# Mutating a minibinder against ThiS

The target is the thiamine biosynthesis protein ThiS from Dependentiae bacterium: MGKINVKFGQLTKPLQSVRIKEGTVLESFCKSQGLEYGSSIRVNGQTAGRRQMLRPNDIITSIDDVDGG

The starting minibinder has 91 residues: MFTLRLREANVDRTAETNVRVAAATYEVRADDKKFKVYVLAIKNDGKIELYFKTDEFKDKSSRNFREIRRWIERQIREKALDELLRLIELQ

Predicted complex (target, then binder):
């Protein structure tokens, strides 16, 4: 079968459910969303490695270009 | 006169960790201006992080924006956080 859903949050958009291939690593996911992997990317609220494999229902957030917090 | 009103919120959590996320859009009315503020709240094992960004203001280094930003941050911490955490609990 080979597809899973993850959740993706960006400051200017509502949370999205994104269908991706099993085995997708974080950097590949970021590229698919038009982003570069970097320190602003979190998986399940924590910093994560470029090659961390995403699991079903992982929550990926991009916290970039903020005005405060 | 300044008001902050919730317009949209999406909340989610993982089954495998104690992580909760809320992404929300608020509307701010400040005198004759109206604009959106996007808020991301992340709760992870009791730690809470809040981030926000506005979709308005050409010059975010101006004194006017800095004053509005300070008010927004205060309102988010005092009102929006509790509102979003409550929505997260209803999930």
């Amino acid at each position: 079968m080979g597809k899973i859903n993850v959740k993706f949050g960006q400051l200017t958009k509502p949370l999205q459910s994104v269908r991706i291939k099993e085995g997708t690593v974080l950097e590949s996911f970021c590229k698919s969303q038009g982003l570069e992997y970097g320190s602003s990317i979190r998986v399940n609220g924590q910093t994560a490695g470029r090659r961390q494999m995403l699991r079903p229902n992982d929550i990926i957030t991009s916290i970039d270009d903020v005005d405060g917090g | 006169m300044f008001t902050l009103r919730l317009r949209e919120a999406n909340v989610d959590r993982t089954a495998e960790t104690n992580v909760r996320v809320a992404a929300a859009t608020y509307e701010v009315r400040a005198d004759d201006k109206k604009f959106k503020v996007y808020v991301l709240a992340i709760k992870n094992d009791g730690k809470i992080e809040l981030y926000f960004k506005t979709d308005e203001f050409k010059d975010k280094s101006s004194r006017n924006f800095r004053e509005i930003r300070r008010w927004i941050e205060r309102q988010i911490r005092e009102k929006a956080l509790d509102e979003l955490l409550r929505l997260i609990e209803l999930q």

The site includes the target's stretch from Lys7 to Leu15, a patch around Arg42 and Asn44, and the strand running from Ile59 into the acidic, glycine-ended tail. The binder meets it mainly with its own strands. All structures and changes in binding described here come from computation, with no experimental confirmation.

Each candidate is compared with the template, meaning the best design so far. Mutations are always in the binder, and target residues are labelled as such.

## The sheet face and the target's hydrophobic residues

The candidate p.Asn10Asp/p.Asp12Ser/p.Ile42Phe leaves predicted affinity about level, so the template stays. The salt bridge to target Lys7 passes from position 12 to Asp10, while Ser12 hydrogen-bonds to the backbone of target Asn57. Phe42 trades target Thr61 for Gly45 and Ile63. Contacts are rearranged without evident benefit.

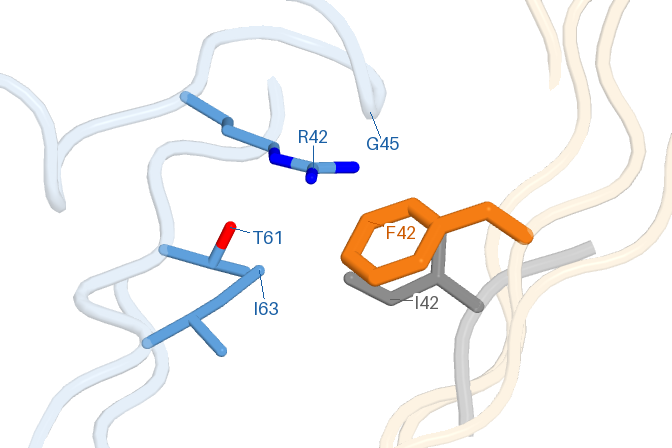
p.Ile42Phe near target Gly45, Thr61 and Ile63, with the old side chain gray, the new one orange and target residues blue. In every panel, a dashed line is a polar contact in that particular model; the text counts only contacts that most of the models share.

With p.Arg13Val/p.Ala23Leu/p.Tyr51Phe, predicted affinity rises, and this becomes the template. Leu23 keeps target Leu15 and also reaches Gly9, plausibly filling space that alanine leaves open. Phe51 sheds a hydroxyl and holds target Ile63 but loses Val66, while position 13 still only brushes target Ile59. Better nonpolar packing may explain the result, though no mutation is isolated.

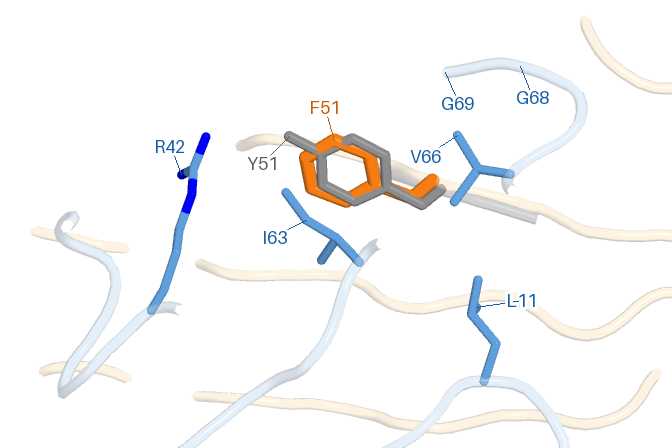
p.Tyr51Phe with target Leu11, Ile63 and Val66.

Next, p.Asn10Lys/p.Asp12Trp/p.Thr17Ala/p.Ile42Val gives a predicted loss and is dropped. Trp12 still touches target Lys7 and Leu15 but cannot form the salt bridge, and Lys10 adds positive charge in the same neighbourhood. Ala17 loses target Asn44, while Val42 makes little contact.

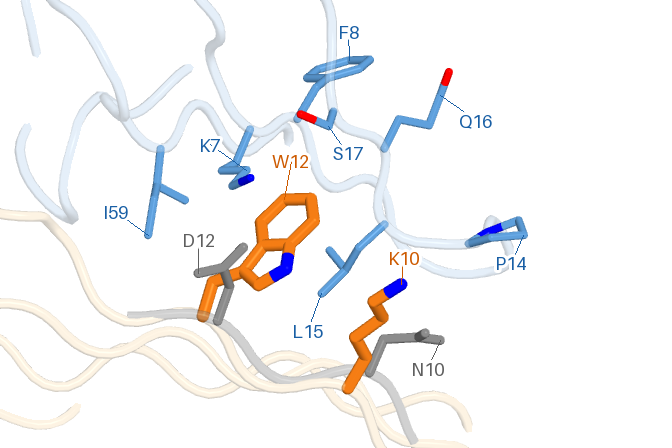
p.Asp12Trp and p.Asn10Lys near target Lys7, Pro14 and Leu15.

The set p.Val11Tyr/p.Val19Glu/p.Phe51Leu is expected to reduce affinity sharply and is discarded. The mutated residues keep their partners, and Leu51 even adds target Val66. Elsewhere, binder Lys53 loses its salt bridge to target Asp65 and binder Leu40 leaves target Thr61, suggesting a disturbance across the sheet.

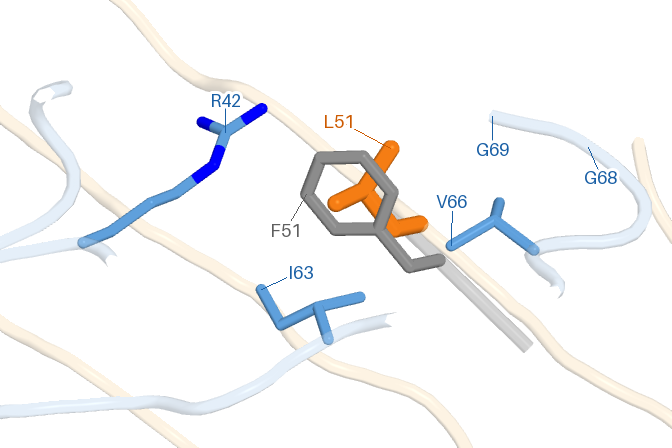
p.Phe51Leu beside target Ile63 and Val66.

For p.Leu40Glu/p.Glu49Val/p.Lys60Tyr/p.Arg69Leu, the predicted effect is strongly negative, so nothing carries forward. No reliable binding arrangement emerges. Judging from the template, Glu40 would put a charge against target Leu11, Val49 would forfeit the salt bridge to target Arg42, and the other mutations would strip positive charges from around target Asp67.

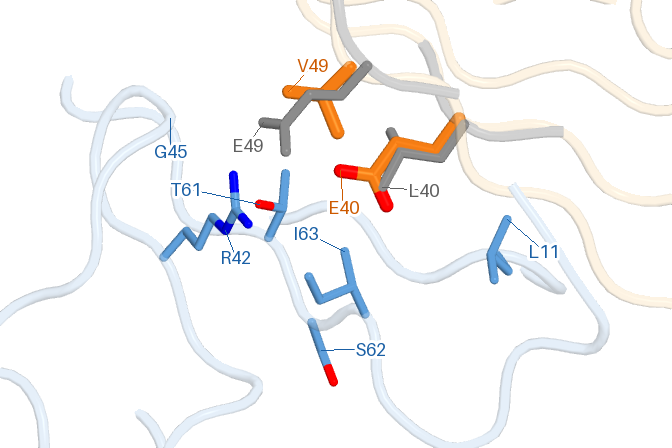
p.Leu40Glu and p.Glu49Val laid onto the template's pose, near target Leu11, Arg42 and Thr61.

The pair p.Ile42Met/p.Glu73Ala makes little predicted difference and is not adopted. Met42 settles against target Thr61, Ala73 gives up a marginal touch on target Gly69, and binder Thr54 loses a hydrogen bond to target Asp67. These small changes may cancel.

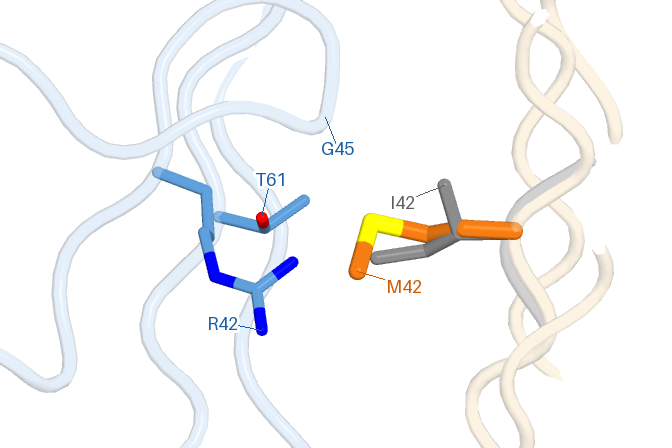
p.Ile42Met with target Arg42, Gly45 and Thr61.

## The edge strand and the target's tail

A large predicted loss follows p.Phe51Trp/p.Phe52Asp/p.Glu73Leu, leaving the template in place. The complex cannot be modelled with confidence. In the template, Phe52 lies against target Asp67 and Gly68 and pairs with their backbone. Aspartate there would bring like charges together, and Trp51 may crowd target Ile63.

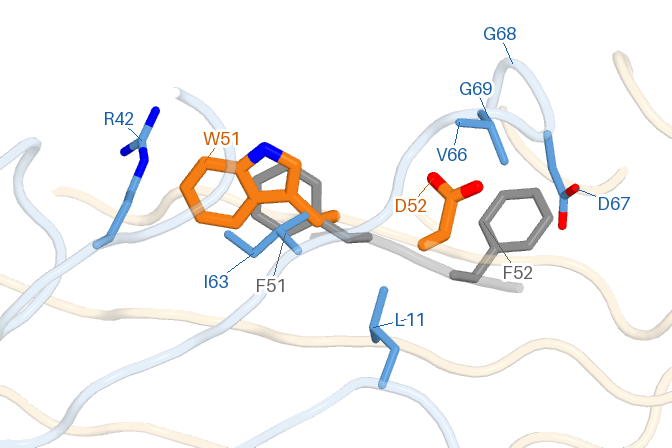
p.Phe51Trp and p.Phe52Asp with target Ile63, Asp67 and Gly68.

The candidate p.Arg20Leu/p.Thr54Ile is expected to enhance affinity and takes over as the template. Ile54 retains the backbone hydrogen bond to target Asp67 and replaces threonine's additional hydrogen bond with packing. Isoleucine is also β-branched, which suits a strand. Position 20 has no stable target contact either way, though an indirect contribution remains possible.

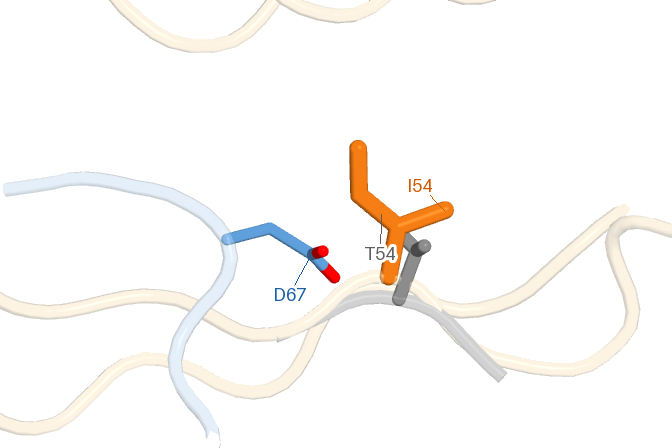
p.Thr54Ile beside target Asp67.

Predicted affinity falls steeply with p.Ile42Trp/p.Ile54Arg/p.Arg69Asn, which is set aside. Trp42 spreads over target Asn44, Gly45, Ile59 and Thr61, even hydrogen-bonding to the last. Around target Asp67, however, Arg54 keeps only the backbone bond, Asn69 hardly reaches it, and binder Lys60 loses its salt bridge. The weakened hold on the tail may outweigh the new packing.

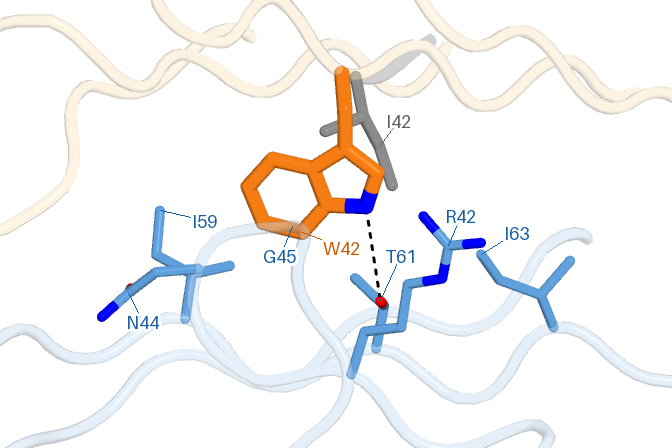
p.Ile42Trp among target Asn44, Gly45, Ile59 and Thr61.

## Around the target's Gln10 to Leu15 loop

The mutations p.Glu16Asp/p.Tyr38Ile/p.Phe65Met bring a large predicted loss and are not kept. Asp16 gains a salt bridge to target Arg55, but Ile38 touches only target Leu11, where tyrosine also covers Thr12. Binder Met65 and Arg69 both lack contact with target Asp67. Reduced coverage of either the loop or the tail could be responsible.

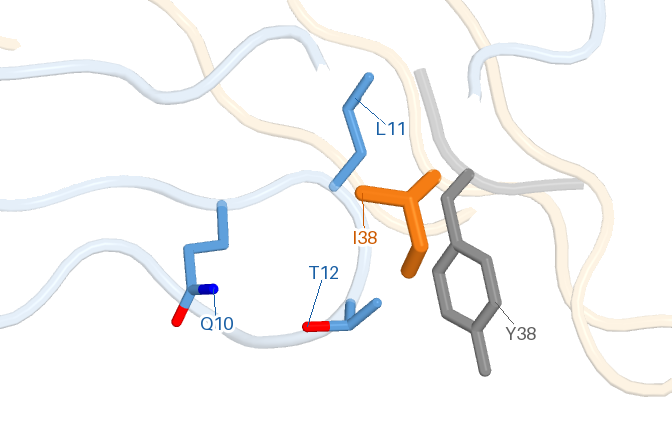
p.Tyr38Ile near target Gln10, Leu11 and Thr12.

From p.Asn10Gln/p.Asp12Ala/p.Leu40Met comes a predicted gain and a new template. The longer Gln10 reaches target Pro14 and hydrogen-bonds to the Leu15 backbone. Ala12 gives up the salt bridge but packs against target Lys7, Leu15 and Ile59, so that charge pair appears dispensable in this combination. Flexible Met40 adds target Gln10 to its existing partners, Leu11, Thr61 and Ile63.

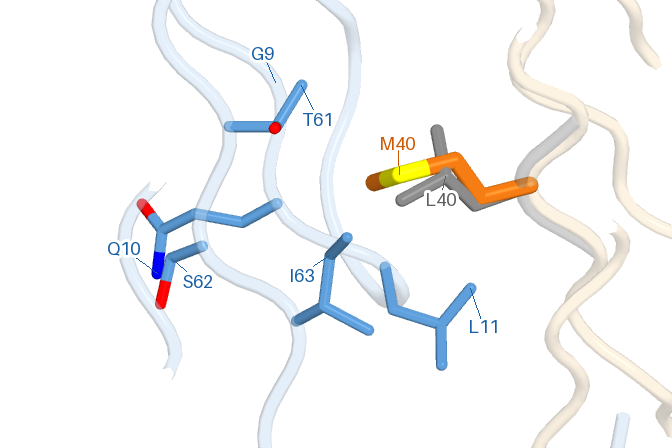
p.Leu40Met among target Gln10, Leu11, Thr61 and Ile63.

## Across the sheet and its flanking helix

The predicted effect of p.Phe51Leu/p.Glu73Pro is negative, and the template stands. Leu51 still meets target Ile63, but binder Met40 loses that contact, Ile54 stops packing against target Asp67, and Glu16 loses a salt bridge to target Arg55. Proline may distort the binder's helix, so the missing ring cannot take all the blame.

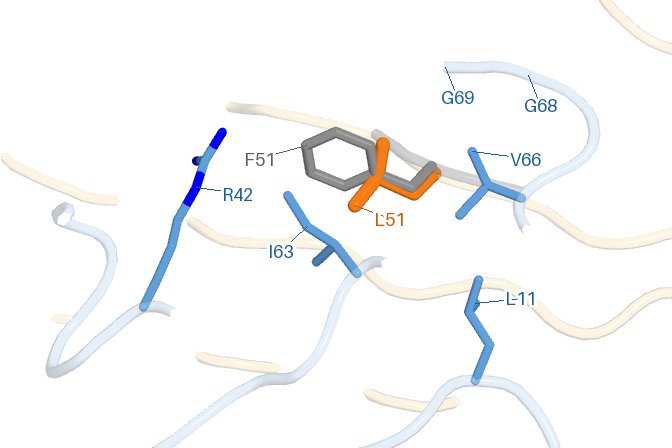
p.Phe51Leu with target Ile63 and Val66.

With p.Gln10Leu/p.Val13Thr/p.Phe51Ile/p.Lys53Arg, predicted affinity falls a long way, and the candidate is dropped. Leu10 keeps target Pro14 but loses Leu15, whose backbone its side chain cannot hydrogen-bond. Thr13 changes little, and Ile51 adds target Val66. Arg53 preserves the salt bridge to target Asp65 and bonds to the Asp64 backbone, but leaves Thr12. Losing those loop contacts is one plausible cause.

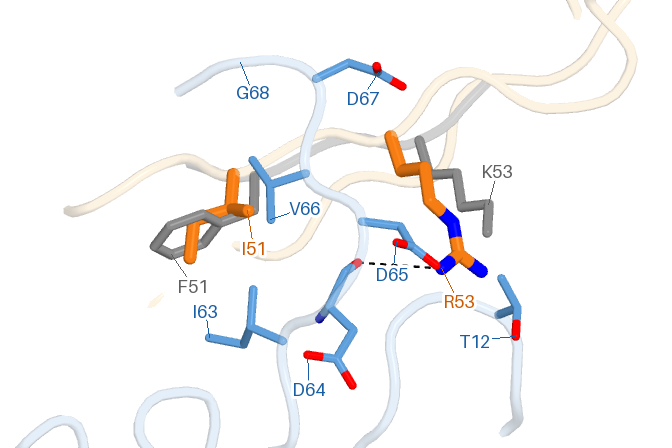
p.Lys53Arg and p.Phe51Ile near target Thr12, Ile63, Asp64 and Asp65.

The combination p.Thr14Asp/p.Lys33Tyr/p.Tyr38Trp is roughly neutral in prediction and is not retained. Trp38 covers target Leu11 and Thr12 as tyrosine does, and Tyr33 makes no lasting contact. Asp14 keeps target Ile59 and adds Asn44, but sits near target Asp58, where repulsion could offset a benefit.

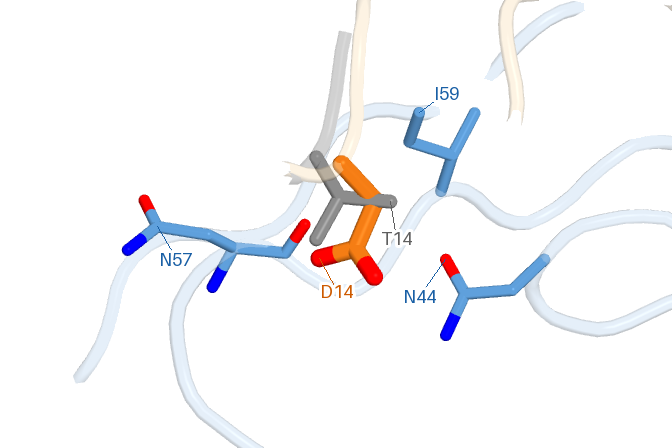
p.Thr14Asp near target Asn44, Asn57 and Ile59.

Predicted affinity rises for p.Tyr38Trp/p.Asn44Ala/p.Asp55Gly/p.Ile88Met, making it the template. Trp38 again lies on target Leu11 and Thr12, while Ala44, Gly55 and Met88 have no persistent target partners. The contacts do not explain the gain. Gly55 might relax a binder loop, and tryptophan alone cannot be credited, since it also appears in the preceding neutral candidate.

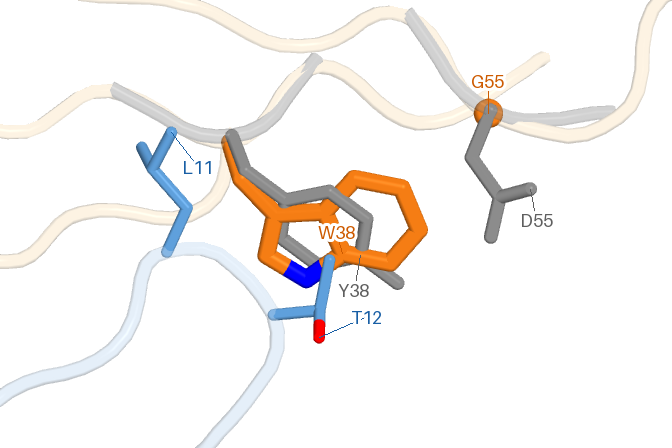
p.Tyr38Trp and p.Asp55Gly, shown with target Leu11 and Thr12.

## Binder position 52 and its surroundings

The pair p.Glu49His/p.Phe52Leu is expected to reduce affinity and is discarded. His49 only grazes target Arg42, replacing a salt bridge. Leu52 preserves the backbone pairing but packs against target Gly68 alone, whereas phenylalanine spans Asp67 to Gly69. Either change could account for the result.

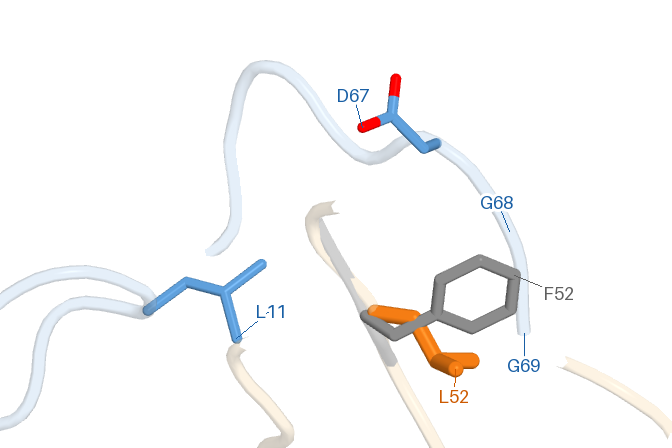
p.Phe52Leu beside target Asp67, Gly68 and Gly69.

Predicted affinity holds about steady with p.Phe52Tyr/p.Glu78Thr, so the template remains. Tyr52 keeps the backbone pairing and the packing against target Asp67 and Gly68, though not Gly69. Position 78 has no regular target contact. The added hydroxyl on the ring seems tolerated.

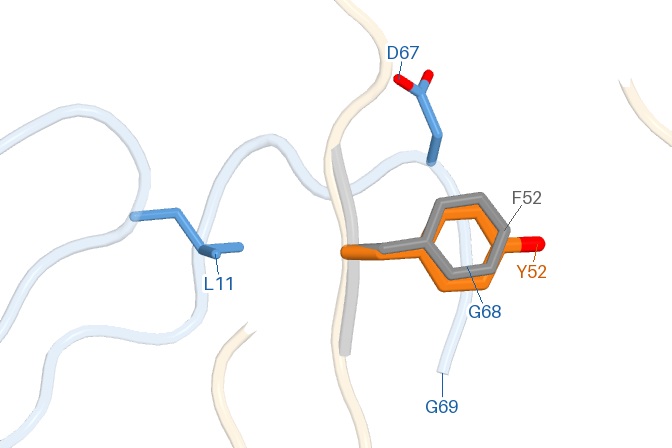
p.Phe52Tyr with target Asp67, Gly68 and Gly69.

The candidate p.Gln10Tyr/p.Phe52Tyr/p.Lys60Asn/p.Phe65Leu shows a large predicted loss and is not adopted. Tyr10 packs against target Pro14 and Leu15 without glutamine's hydrogen bond. Asn60 forfeits the salt bridge to target Asp67, Leu65 loses a faint contact there, and Tyr52 no longer pairs with the target Gly68 backbone. Because Tyr52 appears tolerated in the preceding candidate, its companions are the likelier cause.

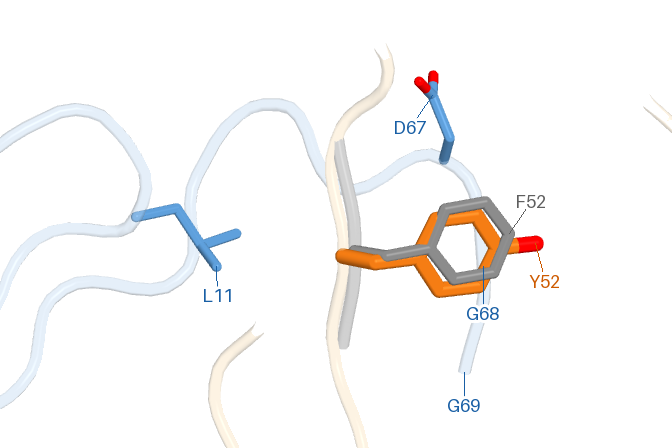
p.Phe52Tyr near target Leu11, Asp67 and Gly68.

## What the predictions favor

The best design overall is the template established by p.Tyr38Trp/p.Asn44Ala/p.Asp55Gly/p.Ile88Met. It has a confidently modelled interface and a large predicted gain over the start.

Its sequence is: MFTLRLREAQVAVTAETNVLVALATYEVRADDKKFKVWVMAIKADGKIELFFKIGEFKDKSSRNFREIRRWIERQIREKALDELLRLMELQ

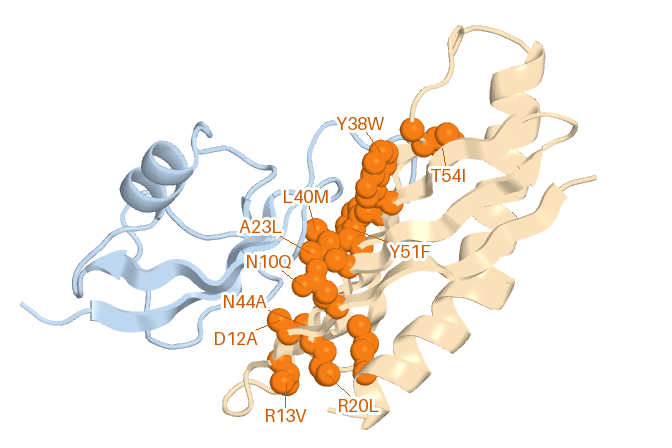
The whole final complex, with the target pale blue, the binder pale orange and side chains that differ from the start as orange spheres.

Because mutations come in groups, preferences at single positions are inferences. The predictions favor a mostly nonpolar sheet face: binder Ala12, Val21 and Leu23 over target Leu15 and Ile59, Met40 between target Leu11 and Ile63, and a large aromatic at 38 over target Leu11 and Thr12. Binder Phe51 suits target Ile63, and every candidate replacing it has lower predicted affinity. At binder position 10, glutamine supplies a hydrogen bond to the target's Leu15 backbone.

The target's tail appears to want backbone pairing with binder positions 52 and 54, an aromatic ring at 52 and isoleucine at 54. Complementary charges surround it: binder Glu49 with target Arg42, binder Lys53 with target Asp65, and binder Lys60 and Arg69 at target Asp67.

The predictions argue against acidic residues at binder positions 40 and 52, proline in the helix, and removing the positive charges around target Asp67. Extra bulk at binder position 42 brings no predicted gain in any combination tried, even where it adds contacts.